Side-chain swaps in a minibinder for a Micromonospora DUF4352 protein

The starting design is a 66-residue minibinder that lays two helices against its target, a DUF4352 domain-containing protein from Micromonospora. All structures and binding outcomes described here come from computation, and none has been measured.

Target sequence: MRRTTTLALAATALVALGCGAGSTDETSSSADDSAAKSEEKAAKTAKIGQPARDGKFEFTVKSSKCGVAKVGTSMLGDKAQGQFCLVTVNVKNIGKEAQMLDSSSQKAYAADGTEYSSDTEAGLYANEDQSTFFEEINPGNQVTGVFVFDIPKSVKLTKLELHDSMFSGGVTVALS

Starting design: HNIEKIIKKIKKIKIIKIIIILLRLMKKIQDIAKKNNPGNPSKERYEKMYKGIFYLIRALLKILKQ

Here is the predicted structure of the unmutated complex.
């Protein structure tokens, strides 16, 4: 009993490291890819529904809805030049301090590589609570809101690049 | 009172217009900060300006909820 119980705790600690034993971030970081470049951040090409991290934020894209002509109301709203794509994203603060999300740093891309920045004015109206992305997010907390992209009607977005800050490297999430 | 409701609606529209101007200013700061021109201020200075405007927008949004 006593020796096996102690052994179990030690094995549990080893299993925690070994839960990603050959596949832990330690293996990838200690192997060589950390030297090559931090290209292997978790899920550089994450999919809708999969969490993806950049800096102190963990993003999970919930949905994408395009073909929207306007957001808000007739008095307090905005009309697309082309079409609005409304991308619903959960943002979790995985850091240790309260932090604002910079909505204007979020990007989307068409198949031909054309970059579109988030339309923060349309985003103001597209969120039911207009303050959704204008509150700091406390550590461990999360918020779900909408990023808006105004794109030509013939264009489809193929991926997002989501950023912790205006100077961060970003994380890519595939939309298709 | 009907007059009070109309005044409150006008105040709301004015506050939203100010927020839109501030959102445009935040975008301009971001665009300038991303240009790595010689003599450009540190990115920390741009981040502080950006945060200042963010908190002003937050304060204005709080007024709208009152």
């Amino acid at each position: 009993m006593r020796r096996t119980t102690t052994l179990a705790l030690a094995a549990t600690a080893l299993v925690a490291l070994g839960c990603g034993a050959g596949s832990t971030d330690e293996t990838s970081s200690s192997a060589d890819d950390s030297a090559a470049k931090s290209e292997e951040k978790a899920a550089k090409t994450a999919k809708i529904g999969q969490p993806a991290r950049d800096g102190k934020f963990e993003f999970t894209v919930k949905s994408s809805k395009c073909g929207v002509a306007k957001v808000g109301t007739s008095m307090l709203g905005d009309k697309a030049q082309g079409q609005f794509c409304l991308v619903t994203v959960n943002v979790k603060n995985i850091g240790k301090e309260a932090q604002m999300l910079d909505s204007s740093s979020q990007k989307a891309y068409a198949a031909d590589g054309t970059e579109y920045s988030s339309d923060t004015e349309a985003g103001l109206y597209a969120n039911e609570d207009q303050s959704t992305f204008f509150e700091e997010i406390n550590p461990g907390n999360q918020v779900t809101g909408v990023f808006v992209f105004d794109i030509p009607k013939s264009v489809k977005l193929t991926k997002l690049e989501l950023h912790d800050s205006m100077f961060s490297g970003g994380v890519t999430v595939a939309l298709s | 009172h009907n007059i009070e409701k109309i005044i409150k609606k006008i105040k709301k529209i004015k506050i939203i217009k100010i927020i839109i101007i501030l959102l445009r200013l935040m975008k301009k700061i971001q665009d300038i900060a991303k240009k790595n021109n010689p003599g450009n201020p540190s990115k920390e200075r741009y981040e502080k300006m950006y945060k200042g405007i963010f908190y002003l927008i937050r304060a204005l949004l709080k007024i709208l909820k009152q």

On the binder's first helix, I16, I19, I20 and L23 form a hydrophobic strip along the target helix bearing T120, E121, L124 and Y125, while binder R24 makes a salt bridge to E121. The second helix lies mostly across loops. There, binder Y50 meets target D102, binder F54, I57 and L61 gather around target F134, and binder R58 and K65 pair with target E135 and D129. The target's F167 sits near the turn between the binder's helices.

Trial 1 combines I19W, F54I and L61I and scores far below the starting design. On the first helix, W19 reaches beyond target L124 to Q130 and F134. On the second, I54 keeps target M100 but loses F134 and E135, and I61 loses Q130. A bulky indole and two branched side chains may fit poorly around F134, though their effects cannot be separated.

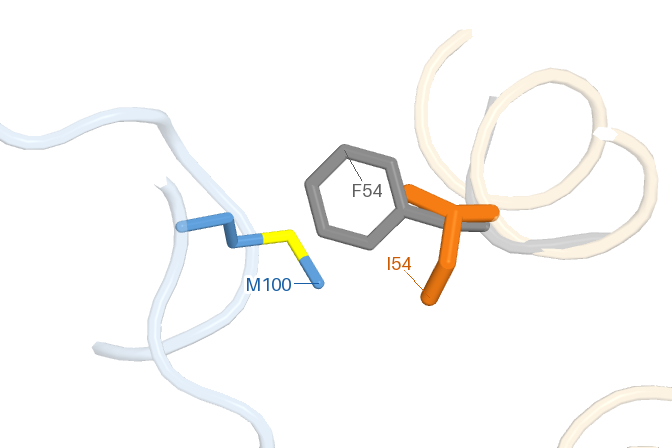
F54I beside target M100, with the old side chain in gray, the new one in orange and the target in blue. Throughout, dashed lines are the polar contacts of just the one model drawn; the description keeps to bonds found in a majority of the models.

Trial 2 makes L23W, K27H and I57V, which the calculation strongly disfavors. The variant cannot be placed reliably on the target. Beforehand, binder L23 nestles among target T120, E121, L124 and F134, binder I57 touches F134, and K27 only grazes target S117. Tryptophan may be too large for the leucine's space, while valine could fall short of F134.

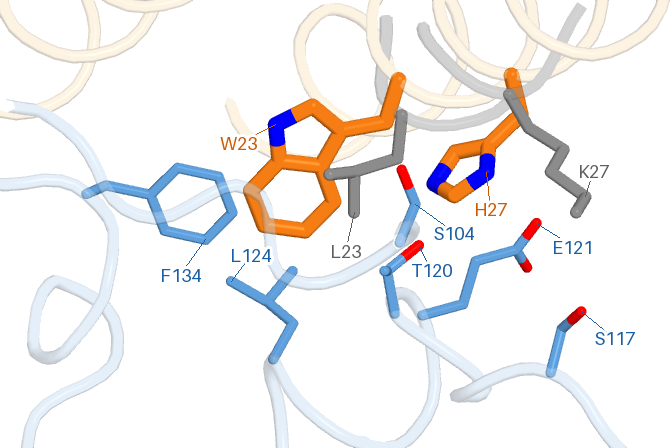
L23W and K27H, overlaid on the earlier pose, with target S117, T120, E121, L124 and F134.

In trial 3, R58L and K65Y are expected to reduce affinity greatly. Both lie on the second helix. L58 rests against target F134 and E135 but cannot keep the arginine's salt bridge to E135. Y65 merely brushes target E128 and D129, giving up the lysine's bridge to D129 and hydrogen bond to S131. Removing both positive charges beside this acidic loop is a plausible cause.

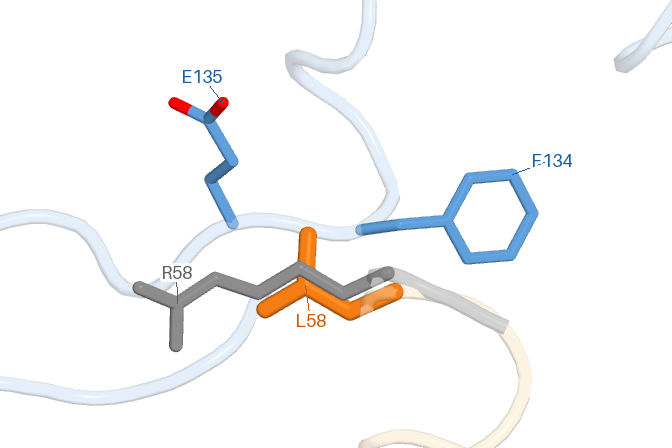
R58L next to target F134 and E135.

Trial 4, with L23T, A33V and F54W, scores below the starting design. The small, polar T23 retains only T120 of the leucine's target neighbors. Meanwhile V33 adds target M166 to its contact with F167, and W54 adds target E136. These gains do not rescue the variant, perhaps because they cannot replace the hydrophobic filling lost at position 23.

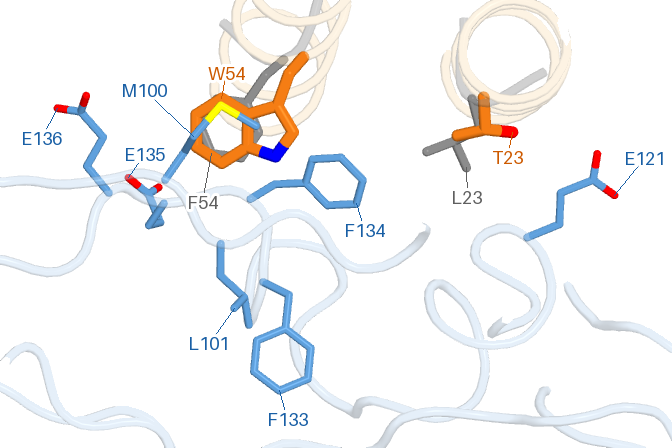
F54W and L23T among target M100, E121, F134, E135 and E136.

Trial 5 introduces Q30Y, K34V and L64S and is heavily disfavored by the calculation. Binder Q30, on the first helix, had hydrogen-bonded to target D102, S104 and S105, whereas tyrosine lies against M166 and F167. Neither V34 nor S64 holds a lasting contact. The whole binder shifts, moving its I16 from target L76 and Y125 to F134, so the loss may reflect altered seating as well as broken hydrogen bonds.

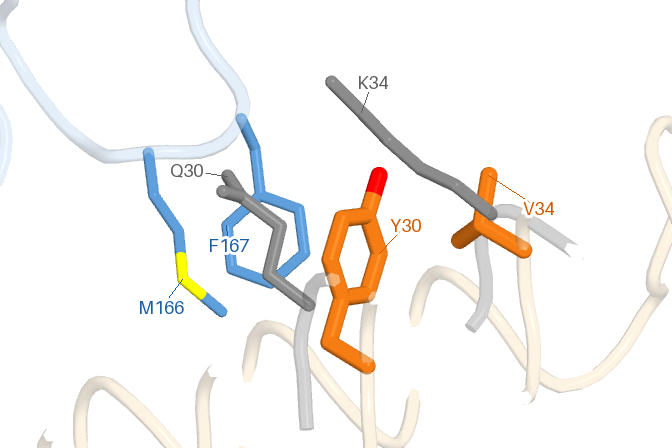
Q30Y and K34V with target M166 and F167.

Trial 6 pairs Y50K with F54M on the second helix and is expected to enhance affinity. Tyrosine had hydrogen-bonded to target D102 and S104. K50 forms a salt bridge to D102, bonds to both S104 and S105, and still touches M166. The flexible M54 stays on target M100 and trades F134 and E135 for D102, while binder K34 gains a bridge to target E115. A positive charge seems well suited to the aspartate and serines, although neither swap is tested alone. Both are carried forward in the best design so far.

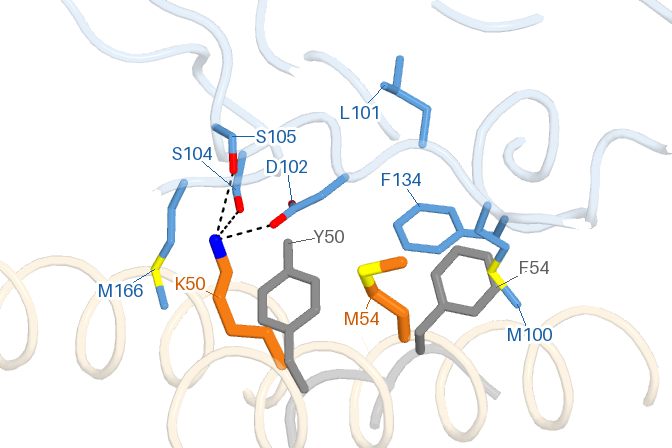
Y50K and F54M with target M100, D102, S104, S105, F134 and M166.

Trial 7 applies L23G and E47H and scores far below the best design so far. No dependable binding arrangement emerges. Glycine removes the side chain that met target T120, E121 and L124, and it also tends to destabilize helices. Histidine replaces a second-helix glutamate that bonded to target S165 and touched F167. Another poor result with position 23 altered points toward the leucine, without proving its role.

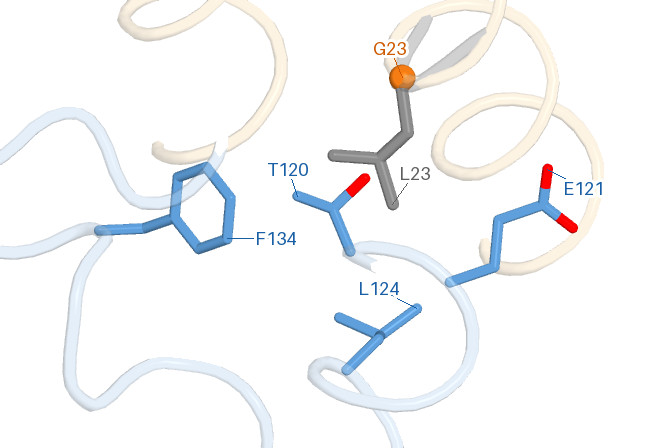
L23G, overlaid on the earlier pose, with target T120, E121, L124 and F134.

For trial 8, the swaps are Y46R, M54D and Y55E, and a large reduction in affinity is expected. The new contacts are too uncertain to read. Previously, binder Y46 lay against target M166 and F167, M54 against M100 and D102, and Y55 against M100 and E136. All become charged, and the new carboxylates would probably be repelled by target D102 and E136.

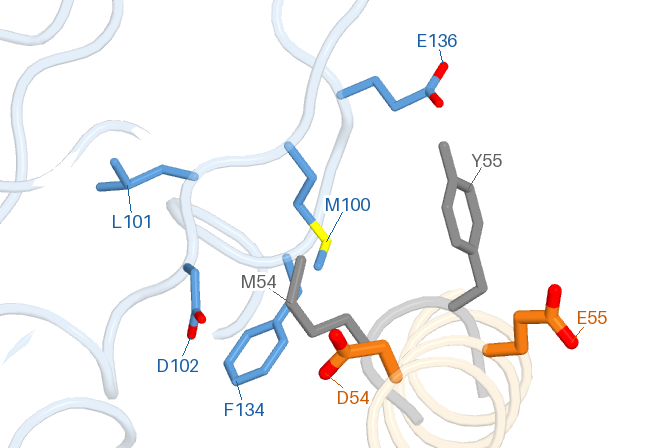
M54D and Y55E near target M100, D102, F134 and E136.

Trial 9 tests I16T and E47P and scores about level with the best design so far, so neither is kept. T16 preserves the isoleucine's contacts with target L76 and Y125. P47 loses the hydrogen bond to target S165 but touches M166 as well as F167. Proline usually strains a helix, and it may be tolerated here because it falls early in the second one.

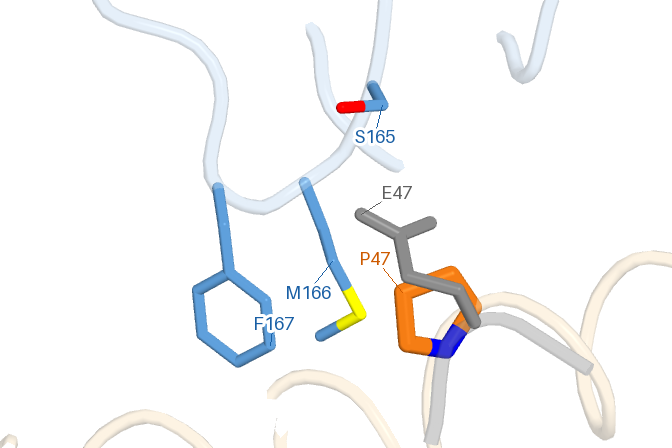
E47P beside target S165, M166 and F167.

With L23K and A33V, trial 10 is strongly disfavored by the calculation. The binder's position is left unresolved. Lysine might seem a partner for target E121, but it brings a charge into the space where leucine touched T120 and L124. Valine adds bulk where alanine met target M166 and F167. Its share is unknown, since its earlier appearance also accompanied a swap of binder L23.

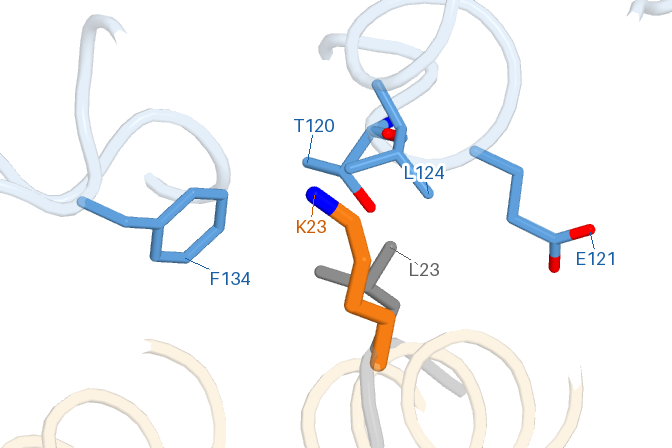
L23K, overlaid on the earlier pose, among target T120, E121, L124 and F134.

Trial 11 brings together A33F, E47R and Y55F, which are expected to reduce affinity. Despite its size, F33 only skims target M166, where alanine had met both M166 and F167. R47 loses the bond to target S165 and hardly reaches F167. F55 lacks the hydroxyl that bonded to target E136 and also leaves M100. Looser contact at all three sites probably contributes.

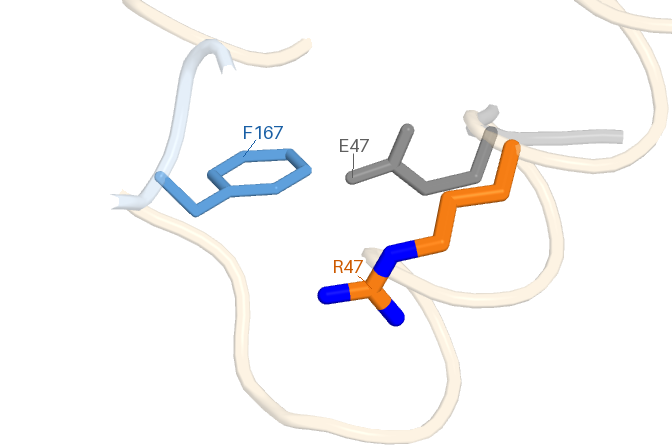
E47R with target F167.

In trial 12, K34E, E47F and R58Q leave predicted affinity essentially unchanged and are not adopted. Binder position 34 lies between target K107 and E115, so reversing its charge exchanges which neighbor attracts and which repels. F47 spreads across target S165, M166 and F167 in place of a hydrogen bond. Q58 keeps target M100 and F134 but loses the bridge to E135, suggesting that this bridge is dispensable or is compensated here.

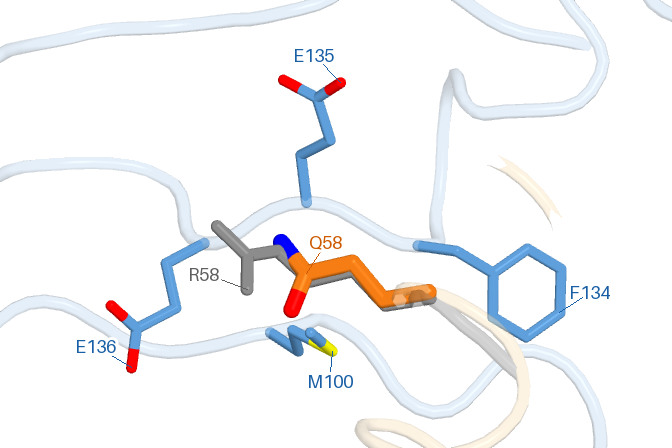
R58Q among target M100, F134, E135 and E136.

Trial 13 makes E47F and L61F and scores roughly the same as the best design so far, which stays in place. F61 keeps the leucine's contacts with target Q130, S131 and F134 and extends to L124, while F47 touches only S165. Elsewhere, binder K50 loses its bond to target S105 and binder R58 its bridge to E135, which binder K65 picks up. The gains and losses may cancel.

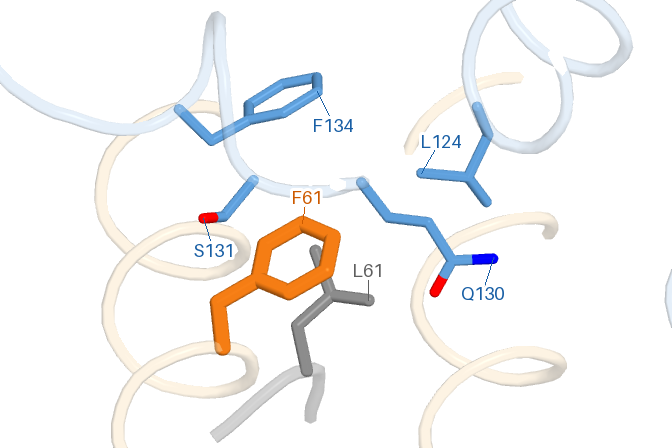
L61F with target L124, Q130, S131 and F134.

Trial 14 consists of I19Y, K34D and Y46L, and the calculation disfavors it by a wide margin. It yields no trustworthy placement. Tyrosine could crowd target L124, where isoleucine sat, and aspartate cannot keep the lysine's bridge to target E115. Leucine replaces a ring that touched target M166 and F167. The old contacts do not reveal which change matters most.

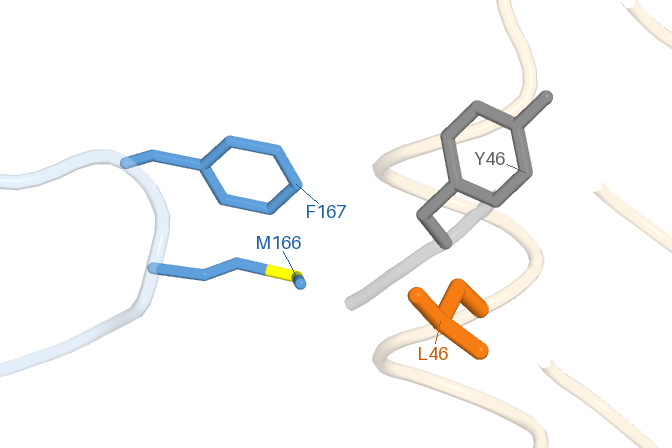
Y46L beside target M166 and F167.

Trial 15, carrying I16R, E47D and I57L, is expected to reduce affinity sharply. Again the complex is poorly defined. Arginine puts a long, charged chain where isoleucine met target L76 and Y125, aspartate shortens the reach toward target S165, and leucine changes the shape presented to target F134. Because position 47 has accepted quite different residues, the other two swaps are the likelier causes.

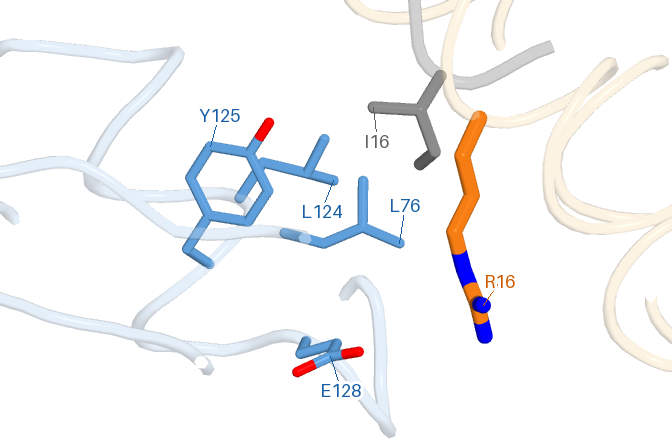
I16R near target L76, L124, Y125 and E128.

Trial 16 joins Y46L, E47F and L61F and is favored by the calculation, so all three enter the best design so far. L46 keeps target F167 while releasing M166, F47 lies against S165 and F167, and F61 again reaches L124. Only Y46L distinguishes this variant from the neutral trial 13, so it makes the difference in this setting. The smaller residue may let its neighbor F47 settle against target F167. Trial 14 shows that the same swap does not guarantee a gain in other company.

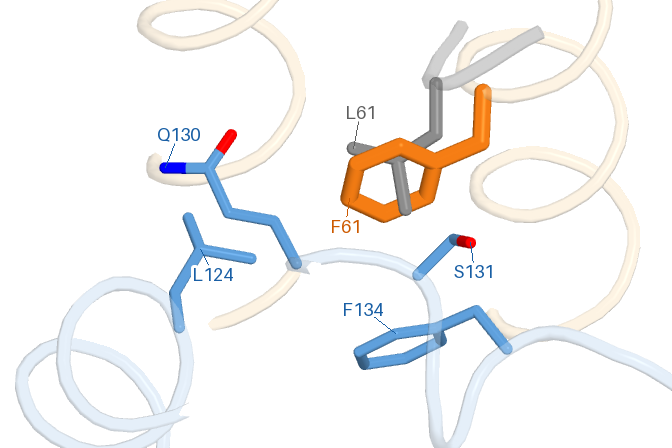
L61F among target L124, Q130, S131 and F134.

Trial 17 introduces R24N and M26A on the first helix and scores below the best design so far. Neither new side chain stays in contact with the target. Arginine had formed a salt bridge to target E121, whereas methionine made only glancing contact with D102 and S104. The lost bridge is the more evident explanation, though M26 could also help support the binder's fold.

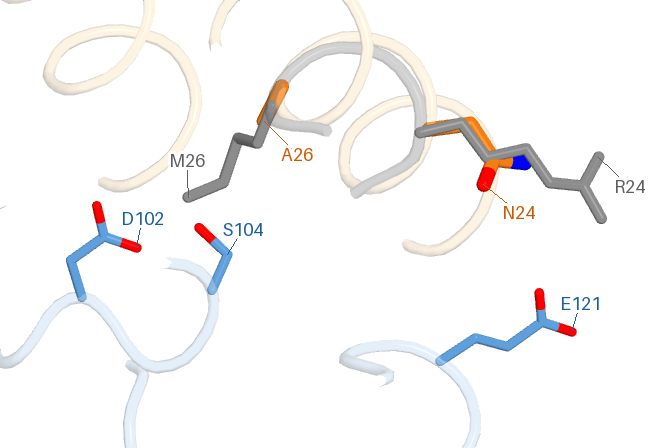
R24N and M26A with target D102, S104 and E121.

The best design overall is that of trial 16, which carries Y46L, E47F, Y50K, F54M and L61F. It scores far above the starting design, and its interface is predicted with confidence.

Final design: HNIEKIIKKIKKIKIIKIIIILLRLMKKIQDIAKKNNPGNPSKERLFKMKKGIMYLIRALFKILKQ

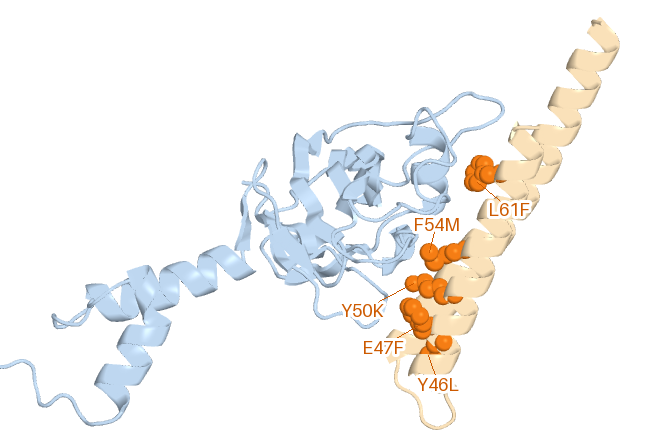
The final complex, with the target in pale blue, the binder in pale orange and side chains that differ from the start as orange spheres.

Against this target, the predictions favor hydrophobic contact around L124 and F134, supplied by binder I19, I20, L23, I57 and F61, with binder I16 continuing the strip to target L76 and Y125. Position 23 appears to need a medium-sized nonpolar side chain, since every variant with tryptophan, threonine, glycine or lysine there scores lower, albeit always alongside other swaps. At target F167, the favored arrangement is a small residue at binder position 33 with L46 and F47 together.

The predictions also favor positive charges and hydrogen-bond donors facing the target's acidic residues. These include binder K50 at target D102, S104 and S105, accompanied by M54 on target M100, as well as binder R24 at E121, Y55 at E136 and K65 at D129. The combinations to avoid are those that put acids at binder positions 54 and 55, remove the charges at 58 and 65 together, or place large aromatic rings at 19, 23, 30 or 33.